Substitutions in a nanobody against an actinomycete UBP-type domain

The target was a UBP-type domain-containing protein from Actinomycetes, and the sequence used may represent just one domain of it.

Target sequence: MEILPTGLPDTGPDEPVVTFAMLTCRACGEHGPWVRTDEHEDVHAWDVEHQAATGHSHFYLWTLGRNTARIFRV

The binder was a nanobody of 118 residues, starting from this sequence: QVQLVETGGGLVQPGGSLKLSCAASGSSLSWYDMGWYRQAPGKQRELVATMSFTGRTDSEDSVKGRFTISRDNAKNTVYLQMNSLKPEDTAVYYCNAEDVLNDGEEYWGQGTQVTVSS

In silico complex, binder last:
Amino acid sequence: MEILPTGLPDTGPDEPVVTFAMLTCRACGEHGPWVRTDEHEDVHAWDVEHQAATGHSHFYLWTLGRNTARIFRV
Amino acid sequence: QVQLVETGGGLVQPGGSLKLSCAASGSSLSWYDMGWYRQAPGKQRELVATMSFTGRTDSEDSVKGRFTISRDNAKNTVYLQMNSLKPEDTAVYYCNAEDVLNDGEEYWGQGTQVTVSS
Repeated sequence: MEILPTGLPDTGPDEPVVTFAMLTCRACGEHGPWVRTDEHEDVHAWDVEHQAATGHSHFYLWTLGRNTARIFRV
Repeated sequence: QVQLVETGGGLVQPGGSLKLSCAASGSSLSWYDMGWYRQAPGKQRELVATMSFTGRTDSEDSVKGRFTISRDNAKNTVYLQMNSLKPEDTAVYYCNAEDVLNDGEEYWGQGTQVTVSS
């Protein structure tokens, strides 16, 4: 299991917090990858493919953000 | 922050068709729920059709089967295809974007007039 998403900015304390997002299918429980919400890349590749393959169209959105006061590593 | 511009409105006869466009700039629509609303003179603005950020669509009963919402991610644009138009569809049509990541922040276009008249 990946403890933290990769690609967190290694920037100064005034830089914006990066939010990561992941979708979980409400019908079957499968999930997509964690993606960065500040990227311009196609972040919907998994959910588009999942909807096409299964017909499932409802998801939970999970988000993860770094606490700007502290960063904890496990 | 996103800016929305609607185009495609106009005058059309009953039974005709129009396709509205909502071009977005400033941000990708990947994390926005999109909606089309309309407001006739002297009436409250009403929801017409929606598309979730994952592409799931819905429409109000009065337009179901006649109006279809769609999206072109490459053009950062949302559309409303309107078929079998009726005089009661006459209104200013507005595009709405709701940011699903930032406490539901909403953005609106300026509107485009649709008139259905013989």

The site combined a strand surface, including target A21, L23, F59 and L61, with a loop running from V35 to H44 and a polar edge around Q51, S57 and H58. Both chains are numbered sequentially, without an antibody numbering scheme. Every structure and binding outcome here was computed from a model, and none was measured.

At the start, the binder's CDR1 held the target loop through S30 and W31. In CDR2, F53 and T54 rested on the strands and R56 reached the polar edge, while V100 and L101 of CDR3 touched target L61 and T37, respectively. Each mutant was built on the best design so far, the current lead, and compared with it.

The binder with S30→N, in CDR1, was a stronger predicted hit than the starting design. Serine had offered only a backbone hydrogen bond to target H44. Asparagine kept that bond, added one to the backbone of target H40 and packed against V43. Its longer, amide-tipped side chain probably suited a loop with exposed backbone groups. This mutant became the current lead.

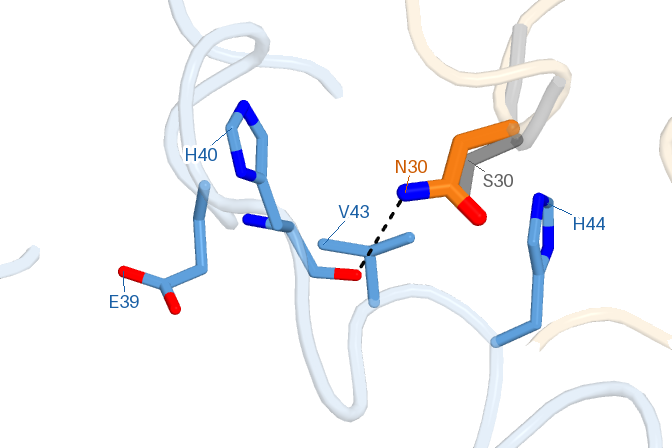
S30→N near target E39, H40, V43 and H44, with the old side chain in gray, the new one in orange and target residues in blue. These views use one predicted model apiece and draw its polar contacts as dashes; only those that persist from model to model count as bonds in the text.

For the L101→S mutant, predicted affinity fell steeply. Leucine in CDR3 had rested against target T37, and with serine the model could no longer place the binder reliably. A small hydroxyl side chain presumably could not replace the nonpolar cover that leucine gave the threonine. Leucine stayed.

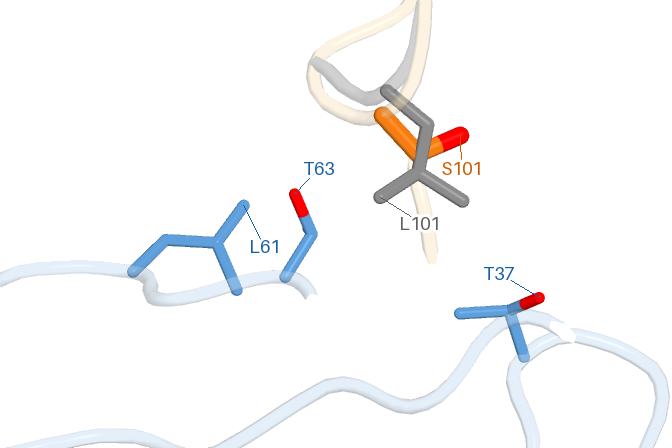
L101→S, laid onto the earlier design's pose, near target T37, L61 and T63.

The S28→R + W31→M mutant badly underperformed the current lead in predicted binding, and no dependable complex emerged. In CDR1, S28 had only grazed target H40, whereas W31 had spread over A21, V35, T37, V43, H44 and L61 and hydrogen-bonded to the T37 backbone. Losing that broad ring was the likelier cause, though the bulky, charged arginine could also have contributed.

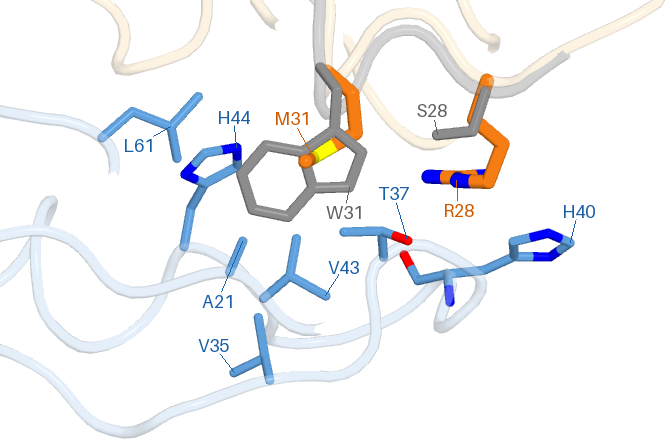
S28→R + W31→M, laid onto the earlier design's pose, near target A21, V35, T37, H40, V43, H44 and L61.

Following T54→I + R56→K in CDR2, the binder was predicted to bind more tightly. Like threonine, isoleucine packed on target F59 and made a backbone hydrogen bond to Q51. Lysine kept arginine's packing and hydrogen bond at target S57 but lost H58. Elsewhere, binder N30 gained a bond to the target V43 backbone, and binder V100 left L61. A more hydrophobic neighbour may have suited F59, but the substitutions could not be credited separately. Both went into the current lead.

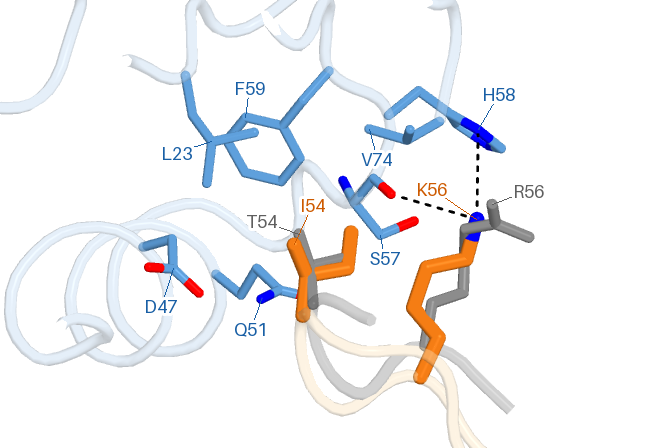
T54→I + R56→K near target L23, D47, Q51, S57, H58, F59 and V74.

The binder with I54→T + K56→M was a weaker predicted hit than the current lead. Threonine preserved the contacts with target Q51 and F59. Methionine packed on S57 and H58 but, having no donor in its side chain, lost the bond to the S57 backbone. Farther away, binder N30 traded its bonds to target E41 and V43 for one to H40, and the binder's framework residue N73 lost a bond to D42. Binder W31 gained contact with H44, apparently too little to compensate.

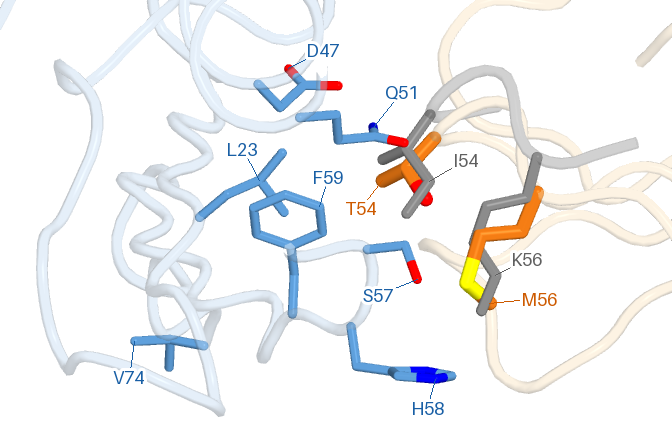
I54→T + K56→M near target L23, D47, Q51, S57, H58, F59 and V74.

For the F53→M mutant, predicted affinity stayed about level. Phenylalanine had packed against target L23, H44 and V74. Methionine kept the backbone bond to H44 but leaned on L61, while binder I54 picked up V74. A flexible hydrophobic chain seemed able to fill this space in a different way. With no clear gain, the current lead kept phenylalanine.

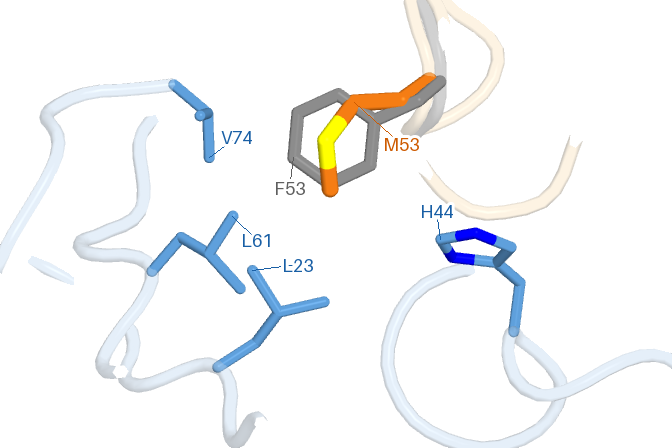
F53→M near target L23, H44, L61 and V74.

In predicted binding, the F53→N mutant fell far short of the current lead and had no trustworthy placement on the target. Asparagine put a short, polar amide where the ring had met target L23, H44 and V74. Taken with the methionine result, this suggested that the position needed nonpolar bulk, though not necessarily a ring.

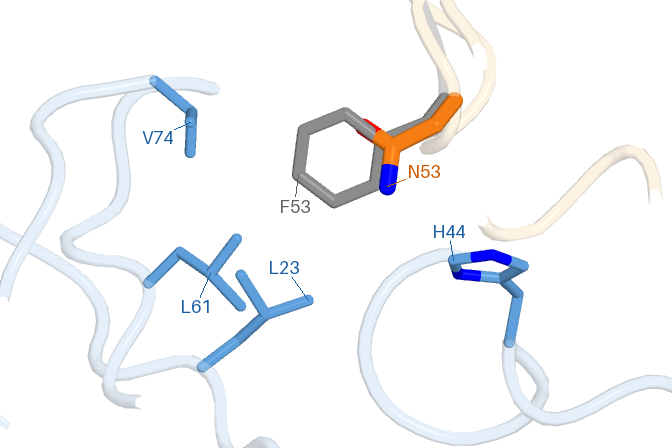
F53→N, laid onto the earlier design's pose, near target L23, H44, L61 and V74.

Following N30→S, the binder was expected to bind less tightly. In the current lead, asparagine bonded to the backbone of target E39, E41 and V43 and packed on V43. Serine retained only the backbone bond to H44, and binder N73 also let go of target D42, although binder W31 gained H44. The reversal supported the idea that the amide organized the grip on this loop.

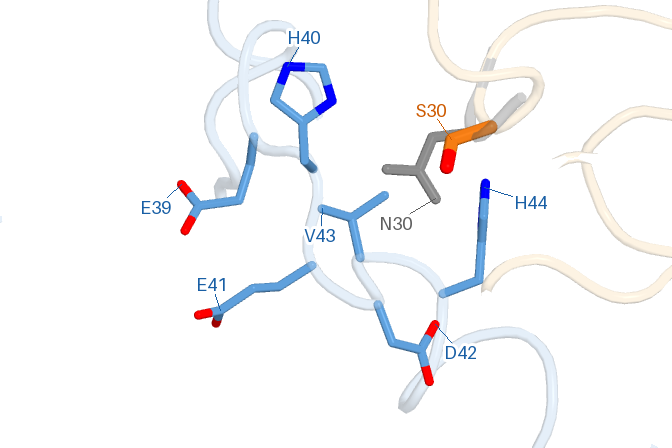
N30→S near target E39, H40, E41, D42, V43 and H44.

The binder with W31→V + F53→L was a much weaker predicted hit, and its position on the target was unresolved. Two aromatic rings had given way to smaller aliphatic groups, one facing target A21, V35, T37 and V43, the other L23, H44 and V74. Hydrophobicity alone was apparently not enough, though either substitution might have done most of the damage.

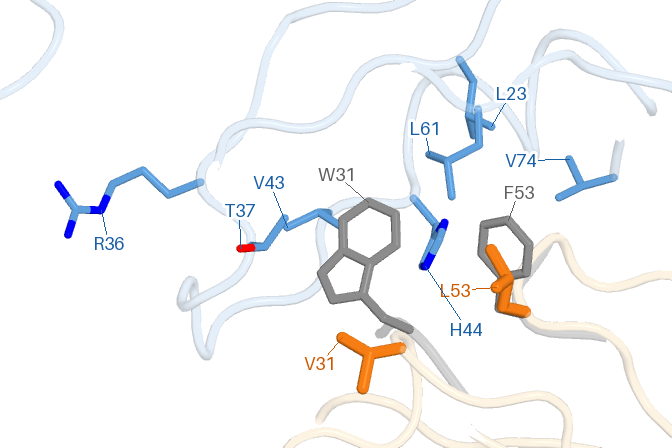
W31→V + F53→L, laid onto the earlier design's pose, near target L23, R36, T37, V43, H44, L61 and V74.

For the K56→D + L101→Y mutant, predicted affinity dropped sharply, leaving no reliable model of the complex. Aspartate could not donate lysine's hydrogen bond to the target S57 backbone, and it brought negative charge to an already acidic protein. Tyrosine may have been too large for leucine's place beside target T37. The two effects could not be separated.

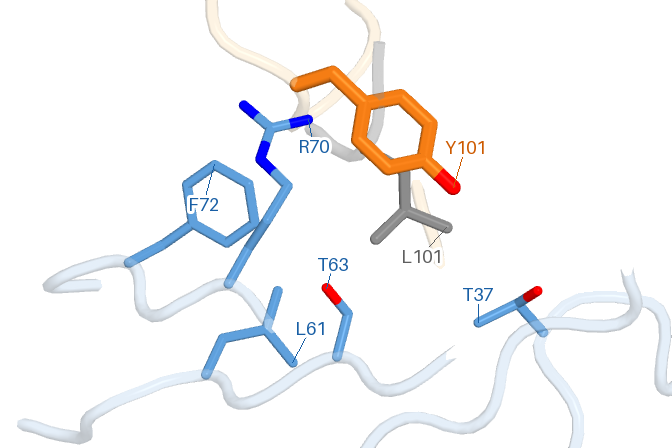
L101→Y, laid onto the earlier design's pose, near target T37, L61, T63, R70 and F72.

The N30→S + I54→T mutant underperformed the current lead by a wide predicted margin. Serine again lost the side-chain bonds to the target loop, while threonine kept Q51 and F59. Binder K56 lost its bond to target S57, and binder N73 lost D42. Because N30→S alone had cost less, isoleucine seemed to matter, even though the contacts at position 54 did not show why.

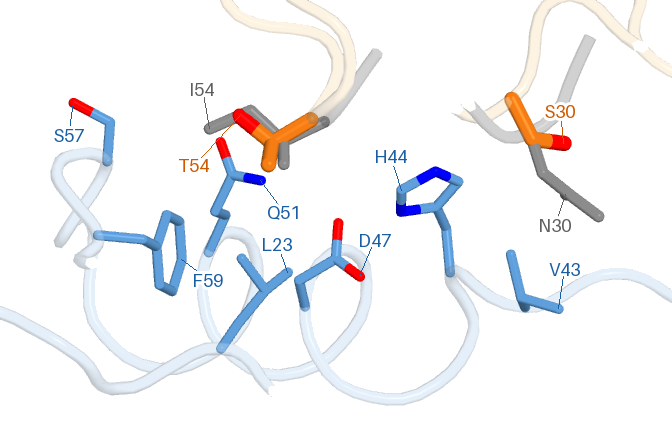
N30→S + I54→T near target L23, V43, H44, D47, Q51, S57 and F59.

Following S28→I + K56→M, the binder was predicted to hold the target less tightly. Isoleucine packed on target H40, which serine had only brushed, while methionine stayed against S57 without the hydrogen bond. Both mutants carrying M56 had now lost that bond and fared worse, which pointed to a role for the donor, although neither tested it alone.

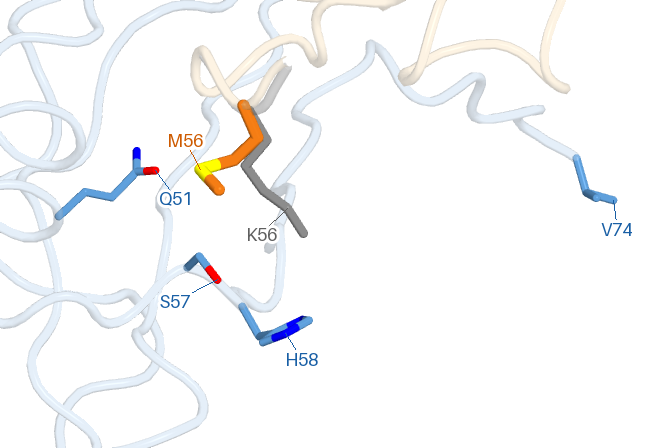
K56→M near target Q51, S57, H58 and V74.

The binder with N30→Y + L101→S was a far weaker predicted hit, with no credible docked arrangement. Tyrosine replaced the compact amide bonded to target E39, E41 and V43, and serine removed the leucine on T37. Since L101→S had been very damaging by itself, this mutant said little about tyrosine.

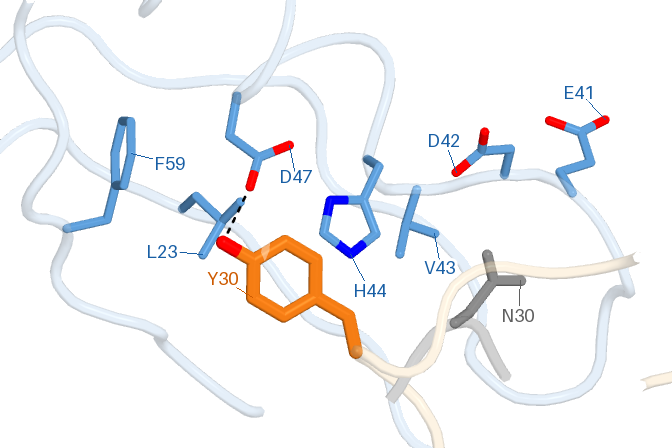
N30→Y near target L23, E41, D42, V43, H44, D47 and F59.

For the N30→M + L101→N mutant, computed affinity fell heavily, and the binding geometry was again uncertain. Methionine could not reproduce the amide's bonds to the target loop, and asparagine was a polar replacement for leucine against target T37. Either mismatch could have been responsible.

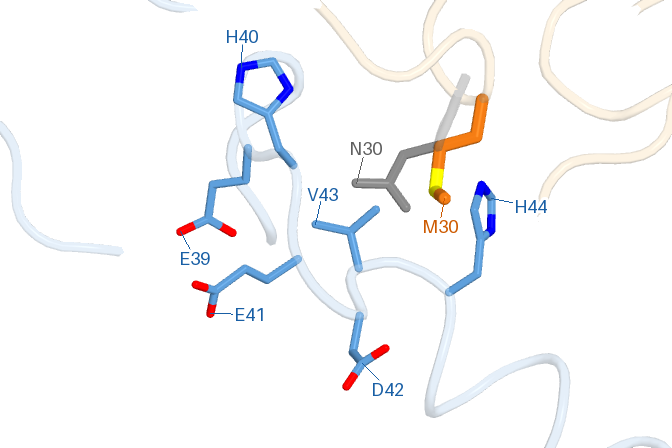
N30→M near target E39, H40, E41, D42, V43 and H44.

The I54→N + D103→E mutant trailed far behind the current lead in predicted binding and could not be docked with confidence. Binder D103, in CDR3, had made no lasting target contact, and glutamate preserved its charge. Suspicion therefore fell mainly on the polar asparagine that replaced isoleucine against target F59, although it was not tested alone.

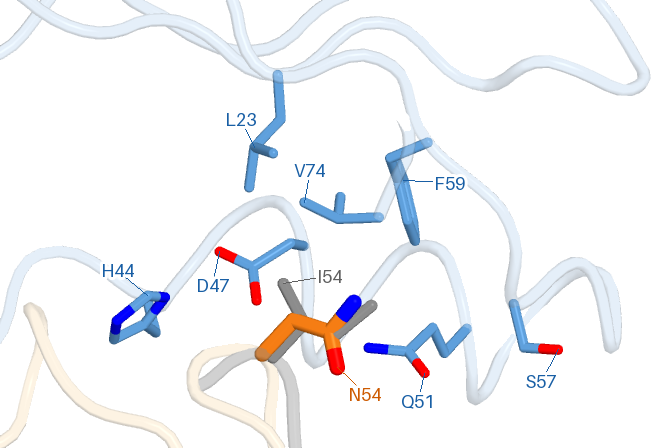
I54→N, laid onto the earlier design's pose, near target L23, H44, D47, Q51, S57, F59 and V74.

Following W31→F + D99→N, the binder was predicted to bind more tightly. Phenylalanine kept the packing on target A21, T37 and V43 but gave up V35 and tryptophan's bond to the T37 backbone. Position 99, in CDR3, had no persistent target contact before or after. The contacts thus did not explain the gain. The smaller ring may have seated better, or removing a negative charge may have helped near an acidic target. Both substitutions entered the current lead.

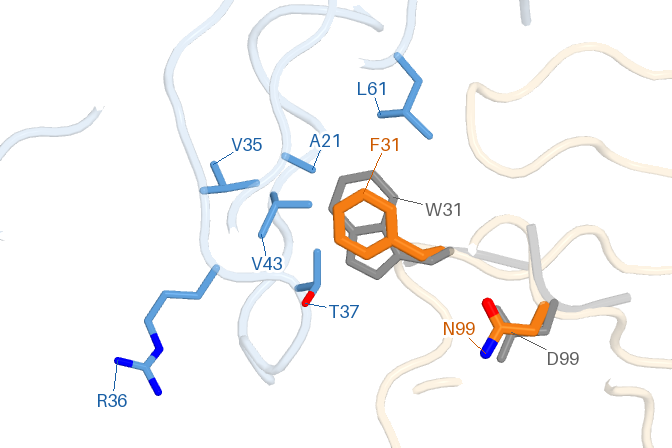
W31→F + D99→N near target A21, V35, R36, T37, V43 and L61.

The binder with S28→G + I54→V was a much weaker predicted hit than the current lead. In that lead, S28 packed on target H40 and I54 reached L23 as well as F59. Glycine lost H40, and valine kept F59 and the Q51 bond but exchanged L23 for V74. Binder N30 lost its bonds to target E39 and V43, and binder K56 its bond to S57. A more flexible CDR1, a shorter side chain at 54, or both may have loosened the fit.

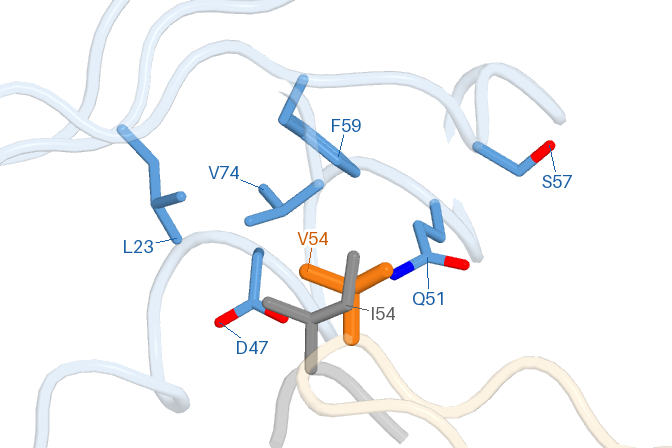
I54→V near target L23, D47, Q51, S57, F59 and V74.

The best design overall carried S30→N + W31→F + T54→I + R56→K + D99→N. Its predicted binding was far better than that of the starting design, and its interface was modelled with confidence.

Final sequence: QVQLVETGGGLVQPGGSLKLSCAASGSSLNFYDMGWYRQAPGKQRELVATMSFIGKTDSEDSVKGRFTISRDNAKNTVYLQMNSLKPEDTAVYYCNAENVLNDGEEYWGQGTQVTVSS

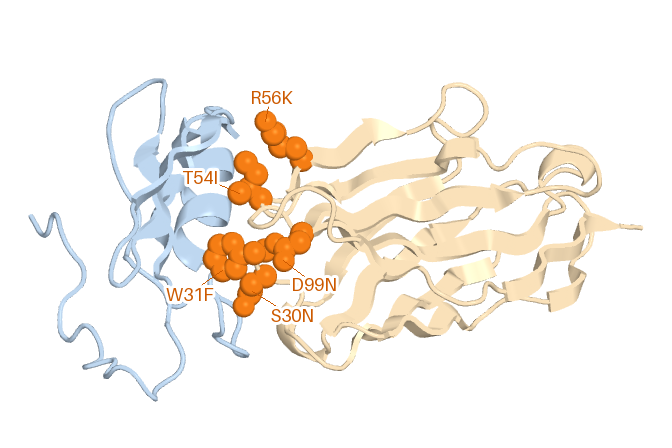
The whole final complex, with the target in pale blue, the binder in pale orange and side chains that differ from the start as orange spheres.

The predictions favored a binder that paired hydrogen bonds to the target's backbone with well-sized hydrophobic groups. In CDR1, that meant asparagine at 30 for the target loop at E39, E41 and V43, and an aromatic ring at 31 over A21, T37 and V43. Binder S28 and N73 flanked these, against target H40 and D42.

In CDR2, the predictions favored phenylalanine or methionine at 53, beside target H44 and L61, and isoleucine at 54, on L23 and F59. Position 56 appeared to want a long hydrogen-bond donor, such as lysine, for the target S57 backbone. In CDR3, leucine at 101 covered target T37, and in the final design its backbone also bonded to R70.

The clearest things to avoid were small polar side chains at 53 or 101 and serine at 30. With less certainty, because they came in pairs, the predictions also argued against a nonaromatic residue at 31, a shorter or polar one at 54, and loss of the donor at 56.